Designing a minibinder against a RelE/ParE family toxin

How can a small helical protein cover a surface where greasy side chains lie among charged ones and exposed backbone? That was the problem posed by this site, built mainly of strands and loops, on the type II toxin-antitoxin system RelE/ParE family toxin of Mobiluncus mulieris.

Target sequence: MIWKTKYTGEAYKQLRKMDKTAARRVESYVNELSSLNDPRQRGKALTGVFGGLWRYQVGDYRVICKIIDGELTVIVIRIAHRSRAYRE

Starting binder, 92 residues: SEEEEIERVRRALRELFDFMVDLAWEGQGEFETFVREGREYARAIGRRIILNLLALARNAEELLQIMRFFYNGDDEEAFRRFFRANRRRLLA

Computed backbone of the complex, before any changes:
């Protein structure tokens, strides 16, 4: 099964700013998700108010996705370095 | 200027979103926890706009609607309407 991947404008901005090696790892990881039978086989579901969003860890980066089954689409909505998000 | 104020609110939304994702990751994604911990976070980092954003939400649905302006940022006009409707409260 092949899932389509998309990045929101906010996620794309982060991807363009971050270290190139880390960016390639994130892109590679997201591309690997597209070939899974279900991208939920990896990562962790968020709870509560954010129910329905999924978190994936790629090195020191968090990748937050929305998964749309009816469109077989994984949307990357945020890429954030864990330590920066906590310290700001 | 209005554009500078809009960018300050947008930054606060981003900061709040990232903080709430961390709570939800740890299994603490309930509305009351987000409000309590979010207020403490906002005070610790000196972000009054985050306090004001949290005060706009009376329940989980309203908080989710506010957060959607960050991660569904494709609708810039809707965000600006939200800002203008709540400008005084957001910048108080």
């Amino acid at each position: 099964m092949i899932w389509k991947t998309k990045y929101t404008g906010e996620a794309y901005k982060q991807l363009r700013k971050m270290d190139k090696t880390a960016a390639r790892r994130v892109e590679s990881y997201v591309n690997e998700l597209s070939s899974l039978n279900d991208p939920r086989q990896r990562g962790k579901a968020l709870t509560g108010v954010f129910g329905g969003l999924w978190r994936y860890q790629v090195g020191d980066y968090r990748v937050i996705c929305k998964i749309i089954d009816g469109e077989l689409t994984v949307i990357v909505i945020r890429i954030a370095h864990r330590s920066r998000a906590y310290r700001e | 200027s209005e554009e500078e104020e809009i960018e300050r609110v947008r930054r606060a939304l981003r900061e709040l979103f990232d903080f709430m994702v961390d709570l939800a990751w740890e299994g603490q994604g309930e509305f009351e926890t987000f409000v309590r911990e979010g207020r403490e976070y906002a005070r610790a980092i000196g972000r009054r706009i985050i306090l004001n954003l949290l005060a706009l939400a009376r329940n989980a649905e309203e908080l989710l609607q506010i957060m959607r302006f960050f991660y569904n940022g494709d609708d810039e006009e809707a965000f600006r309407r939200f800002f203008r409707a709540n400008r005084r409260r957001l910048l108080a």

At the start, the binder's first helix lay against target L46, F50 and I64 and formed salt bridges with target E10, R62 and R78. A loop and helices 2 and 4 supplied further contacts. Nothing was measured in a laboratory: structures and outcomes alike were computed predictions. Each round edited the best variant so far, called the working design, and was compared with it.

Round 1. The edits were I45→R/Y71→M. Binder I45, in helix 2, had no lasting contact with the target, while Y71, in helix 4, rested on target I77. The variant ranked higher and became the working design. M71 reached target L53 as well as I77, and binder D22 and A24 gained hydrogen bonds. Since R45 found no steady partner, a better fit by the flexible methionine seemed the likelier cause, though neither edit was tested alone.

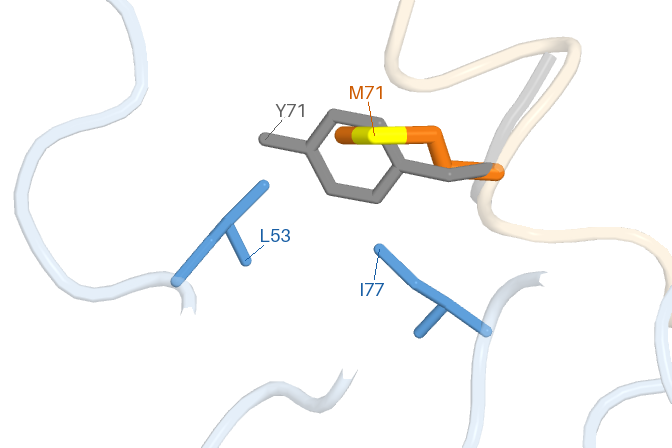
Y71→M beside target L53 and I77, with the old side chain gray, the new one orange and target residues blue. Here and below, any dashes link polar atoms that lie close in one sampled model; some don't hold up in repeat predictions, and the text doesn't count them.

Round 2. Q28→H replaced a loop glutamine that only grazed target T47. The predicted effect was negative, and glutamine stayed. The histidine made no stable contact, and binder A24 lost its hydrogen bonding to target T47, as did binder D22 to target Y86. The loop may have helped to position the neighbouring helix.

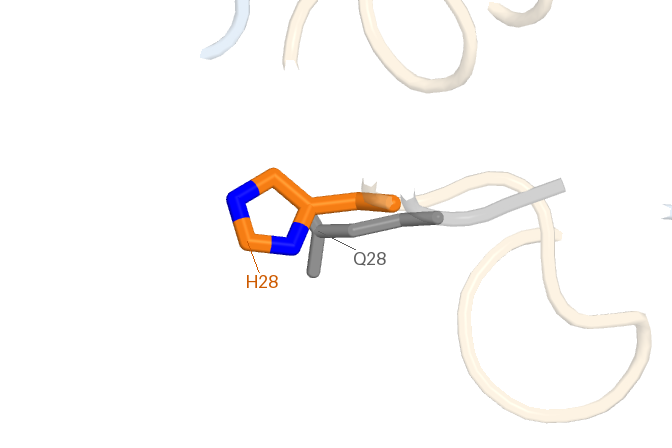
Q28→H, with no target residue near enough to draw.

Round 3. R14→E/M20→V altered helix 1, where R14 formed a salt bridge with target E10 and lay against target R78, and M20 touched target F50. Predicted affinity decreased sharply, and both edits were dropped. E14 put a negative charge beside target E10, while V20 still met F50. Charge repulsion, valine's poor suitability for helices, or both could have been responsible.

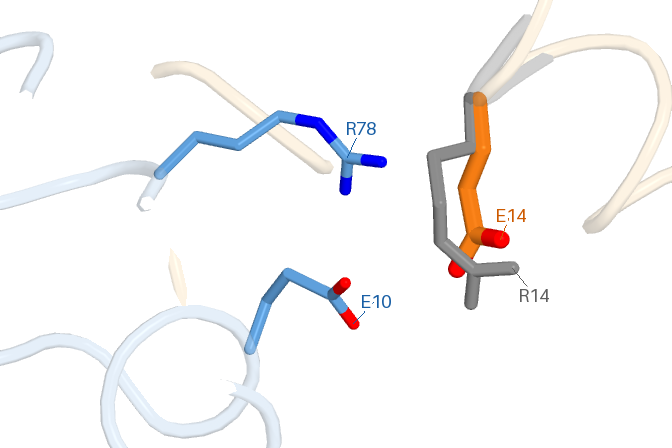
R14→E with target E10 and R78.

Round 4. This round combined F17→T/A24→L/D74→T. In helix 1, F17 lay against target F50 and R78, while A24 touched target L46 and F50 and hydrogen-bonded through its backbone to T47. The binder's loop residue D74 bonded to the backbone of target G9. The set was predicted to be severely damaging and was discarded. No reliable binding arrangement emerged, so loss of the aromatic ring and crowding at position 24 were only possible explanations.

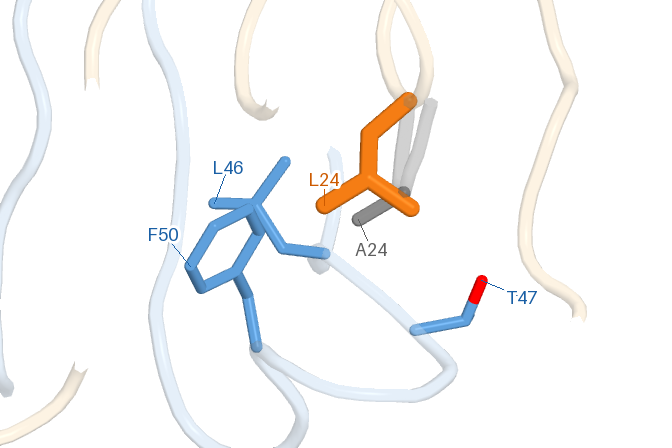
A24→L with target L46, T47 and F50.

Round 5. D22→L/E30→D changed two acidic residues. D22, in helix 1, paired with target R62 and hydrogen-bonded to target Y86, whereas E30, in the loop, merely brushed target G48 and V49. The variant ranked lower and was set aside. L22 hardly reached target R62, and D30 behaved much as the glutamate had. Losing the polar links probably outweighed the new contacts made by binder W25.

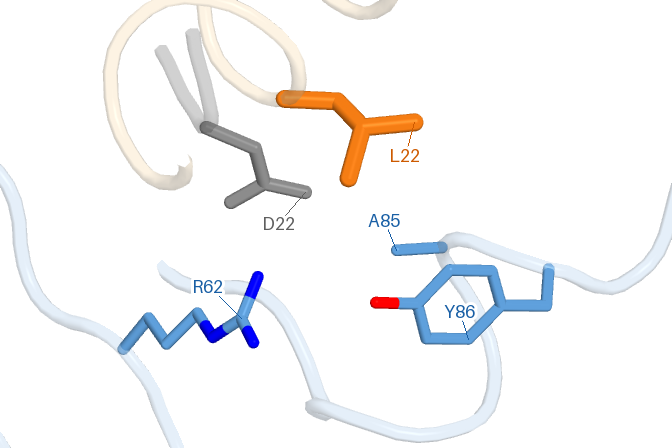
D22→L with target R62, A85 and Y86.

Round 6. Next came M20→L/A24→S/F70→R. M20 had touched target F50, A24 had met target L46, T47 and F50, and F70, in helix 4, had leaned on target E10 and R78. The combination was predicted to be beneficial and was carried forward. L20 kept the F50 contact, S24 and R70 hydrogen-bonded to the backbone of target T47 and I77 respectively, and binder D22 gained a salt bridge with target R78. Satisfying exposed backbone groups plausibly helped, but no single edit could be credited.

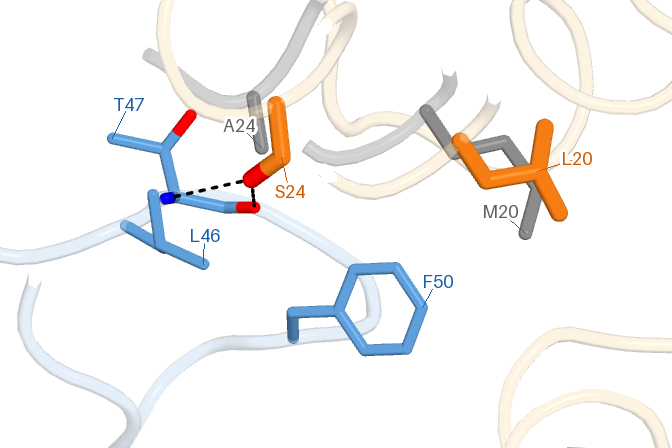
A24→S and M20→L with target L46, T47 and F50.

Round 7. M71→K replaced a methionine that by now sat against target F50, L53 and I77. The variant ranked far lower, so methionine was retained. The binder could no longer be placed with confidence. Lysine is similarly long and flexible, which suggested that the trouble lay in bringing a charge into a nonpolar patch.

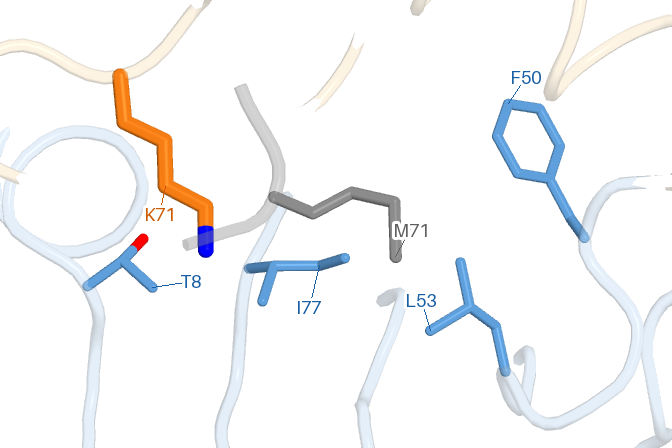
M71→K laid onto the earlier design's pose, with target T8, F50, L53 and I77.

Round 8. F17→M/W25→E/F31→I exchanged three aromatic residues. In helix 1, F17 contacted target F50 and R78, and W25 rested on target R55; F31, in helix 2, skimmed target V49. The predicted effect was strongly negative, and none of the edits was kept. There was no trustworthy pose to inspect, although removing broad rings from helix 1 might well have cost much of its packing.

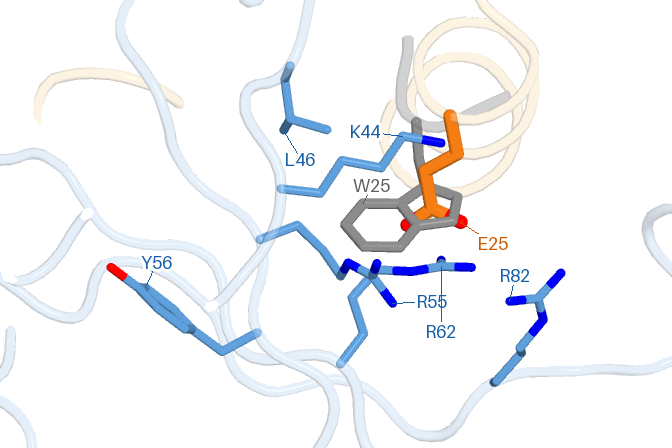
W25→E with target K44, L46, R55, Y56, R62 and R82.

Round 9. Both edits in R68→E/R70→Y fell in helix 4. R68 had no regular partner, while R70 touched target E10 and bonded to the backbone of target I77. Predicted affinity decreased, leaving the working design unchanged. Y70 lay against target E10 and R78 and hydrogen-bonded to the latter. E68 just reached target K66, which lost its hydrogen bond with binder N72. Either that loss or the missing backbone bond could have mattered.

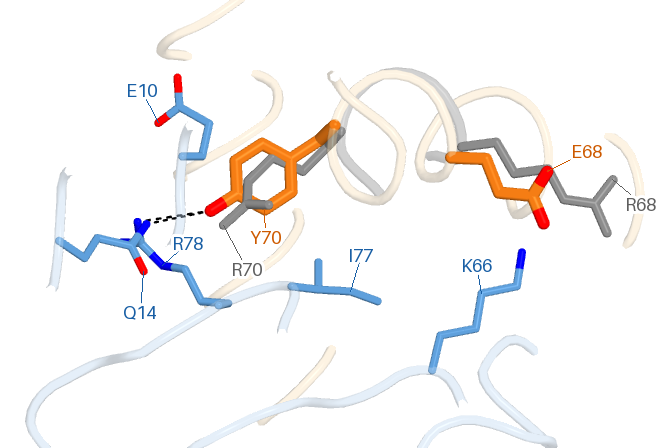
R70→Y and R68→E with target E10, Q14, K66, I77 and R78.

Round 10. The edits were W25→Y/Y41→N/D74→I. W25 lay on target R55, Y41 in helix 2 had no persistent target contact, and D74 was at the edge of contact with target G9. Together they were predicted to be highly deleterious and were not adopted. The complex was too uncertain to explain why. A smaller ring at position 25, or a disturbance of the binder's own fold, was conceivable.

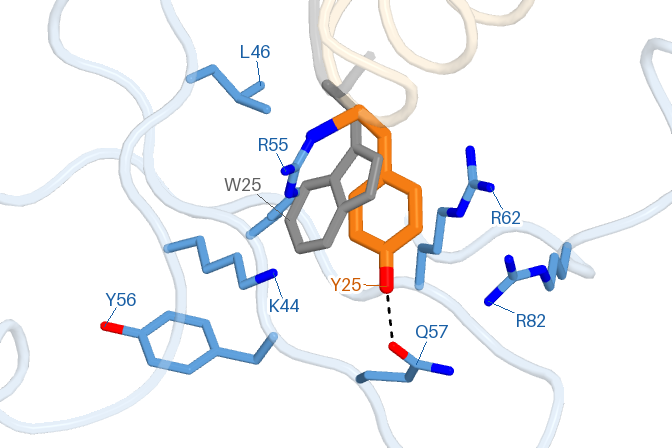
W25→Y with target K44, L46, R55, Y56, Q57, R62 and R82.

Round 11. R68→E was made alone, again replacing an arginine with no steady target contact. It was predicted to be advantageous and entered the working design. E68 had no steady contact either, and the only addition was binder D22 touching target A85, so the contacts explained little. A more negative binder may have suited this arginine-rich site. The result also pointed to R70→Y as the liability in round 9, at least alongside E68.

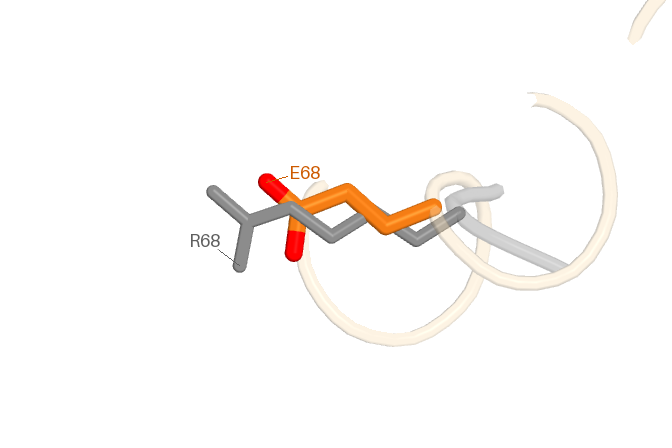
R68→E, with no target residue close enough to show.

Round 12. D18→P/F19→I/S24→A lay entirely in helix 1. D18 formed a salt bridge with target R78, F19 grazed target E88, and S24 touched target L46 and bonded to the T47 backbone. This variant ranked lower and was dropped. I19 reached target Y86 and A24 met target L46 and F50, but the serine's hydrogen bond vanished, as did the salt bridges from binder positions 18 and 22 to target R78. Those losses, perhaps with helix strain from proline, were the likely cost.

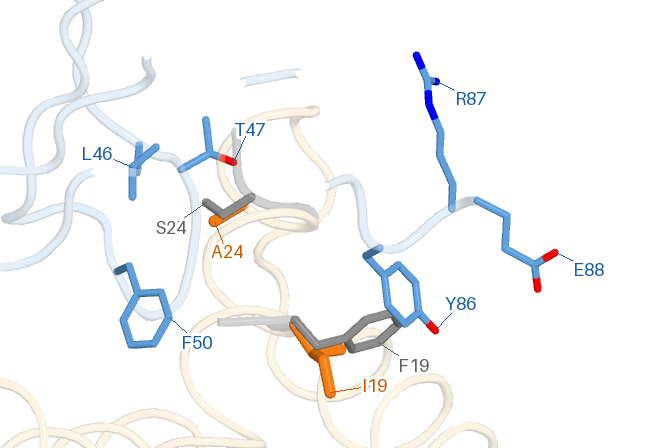
S24→A and F19→I with target L46, T47, F50, Y86, R87 and E88.

Round 13. S24→M changed only the serine that sat against target L46 and bonded to the backbone of target T47. A large decrease in predicted affinity followed, and serine stayed. Methionine lacked the hydrogen bond and scarcely touched L46. Since alanine had served in earlier working designs, size probably mattered in addition to the missing hydroxyl, a reading consistent with the leucine in round 4.

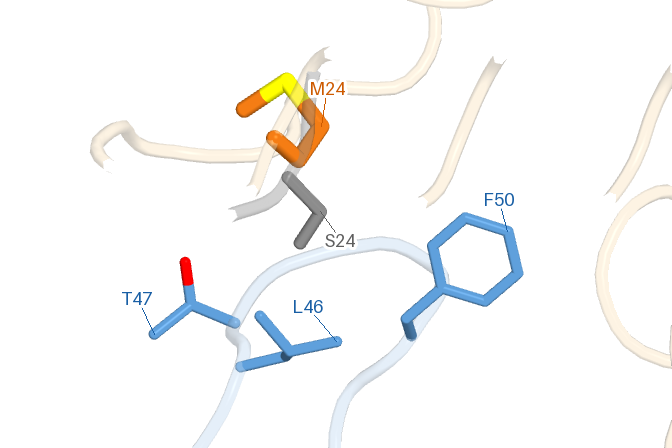
S24→M with target L46, T47 and F50.

Round 14. F17→E/V21→Y altered neighbouring turns of helix 1, where F17 contacted target F50, I77 and R78, and V21 contacted target F50, I64 and R78. The pair ranked far lower and was rejected. No dependable pose was obtained. A carboxylate among nonpolar groups and a large ring in a valine's space were both plausible causes, but they could not be separated.

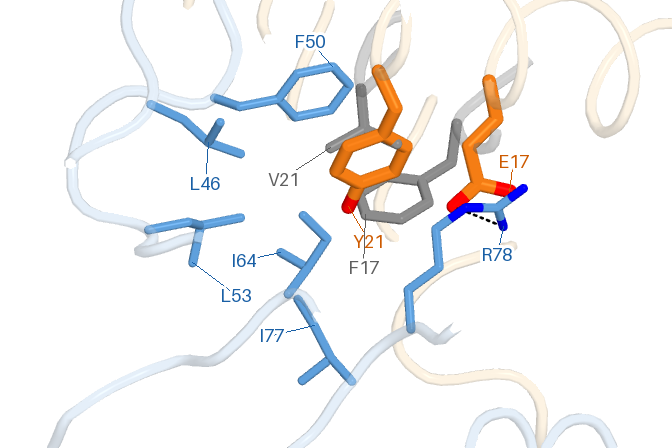
V21→Y and F17→E with target L46, F50, L53, I64, I77 and R78.

Round 15. In E30→R/F34→L, the loop glutamate had lightly touched target G48 and V49, and the helix 2 phenylalanine had rested on target V49 and F50. The change was predicted to be neutral, and the working design stood. Both new residues kept their predecessors' contacts. Position 30 was apparently peripheral enough to accept either charge, and leucine seemed an adequate substitute for the ring.

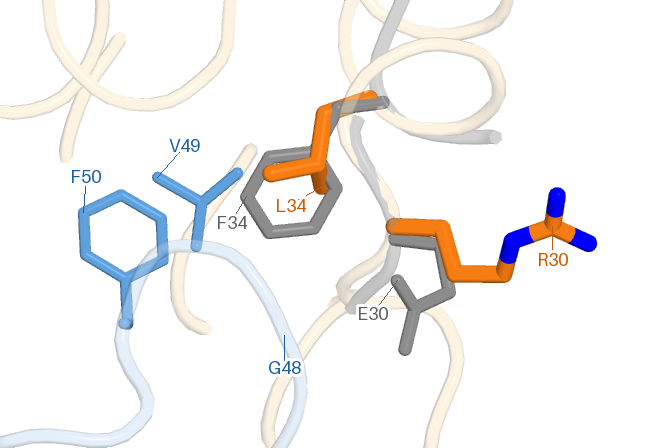
F34→L and E30→R with target G48, V49 and F50.

Round 16. L20→V shortened a helix 1 side chain that lay against target F50. The edit was predicted to be strongly damaging, and leucine was kept. Valine still touched F50, but binder F34 no longer did, and binder V21 and W25 lost contact with target R78 and Y56 respectively. A short side chain branched at its beta carbon may have shifted the helix where the longer leucine and methionine had not. Valine could therefore have accounted for much of the decline in round 3.

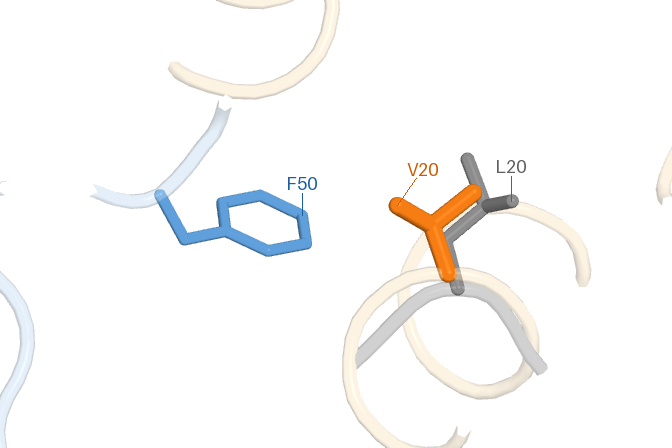
L20→V with target F50.

The best design overall was the one from round 11, carrying M20→L/A24→S/I45→R/R68→E/F70→R/Y71→M. It ranked far higher than the start, and its interface was predicted with confidence.

Final sequence: SEEEEIERVRRALRELFDFLVDLSWEGQGEFETFVREGREYARARGRRIILNLLALARNAEELLQIMEFRMNGDDEEAFRRFFRANRRRLLA

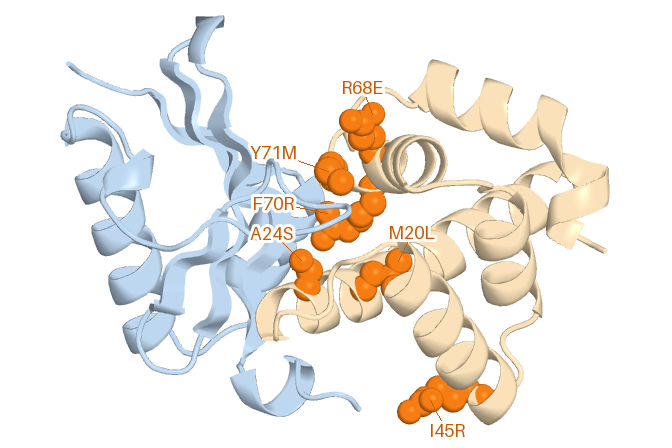
The whole final complex, with the target pale blue, the binder pale orange and side chains that differ from the start as orange spheres.

The predictions favored a nonpolar core around target F50, L53, I64 and I77, supplied by binder F17, L20, V21, F34, L64, M67 and M71. Single edits gave the clearest preferences: leucine over valine at position 20, methionine over lysine at 71, and a small serine over methionine at 24. They also supported glutamine at 28 and glutamate at 68, despite little direct contact. The case for keeping F17, V21 and W25, whose ring spread over the target strands around R55, rested on combined edits.

Around that core, the favored designs paired binder D18, D22 and E26 with target R78 and R62, and bonded to target backbone through binder S24, G29 and R70. Binder positions 30 and 34 appeared to allow some variation. The things to avoid, by these predictions, were charge in the nonpolar core, bulk at position 24, a short branched residue at 20, and loss of the acidic side chains facing the target's arginines.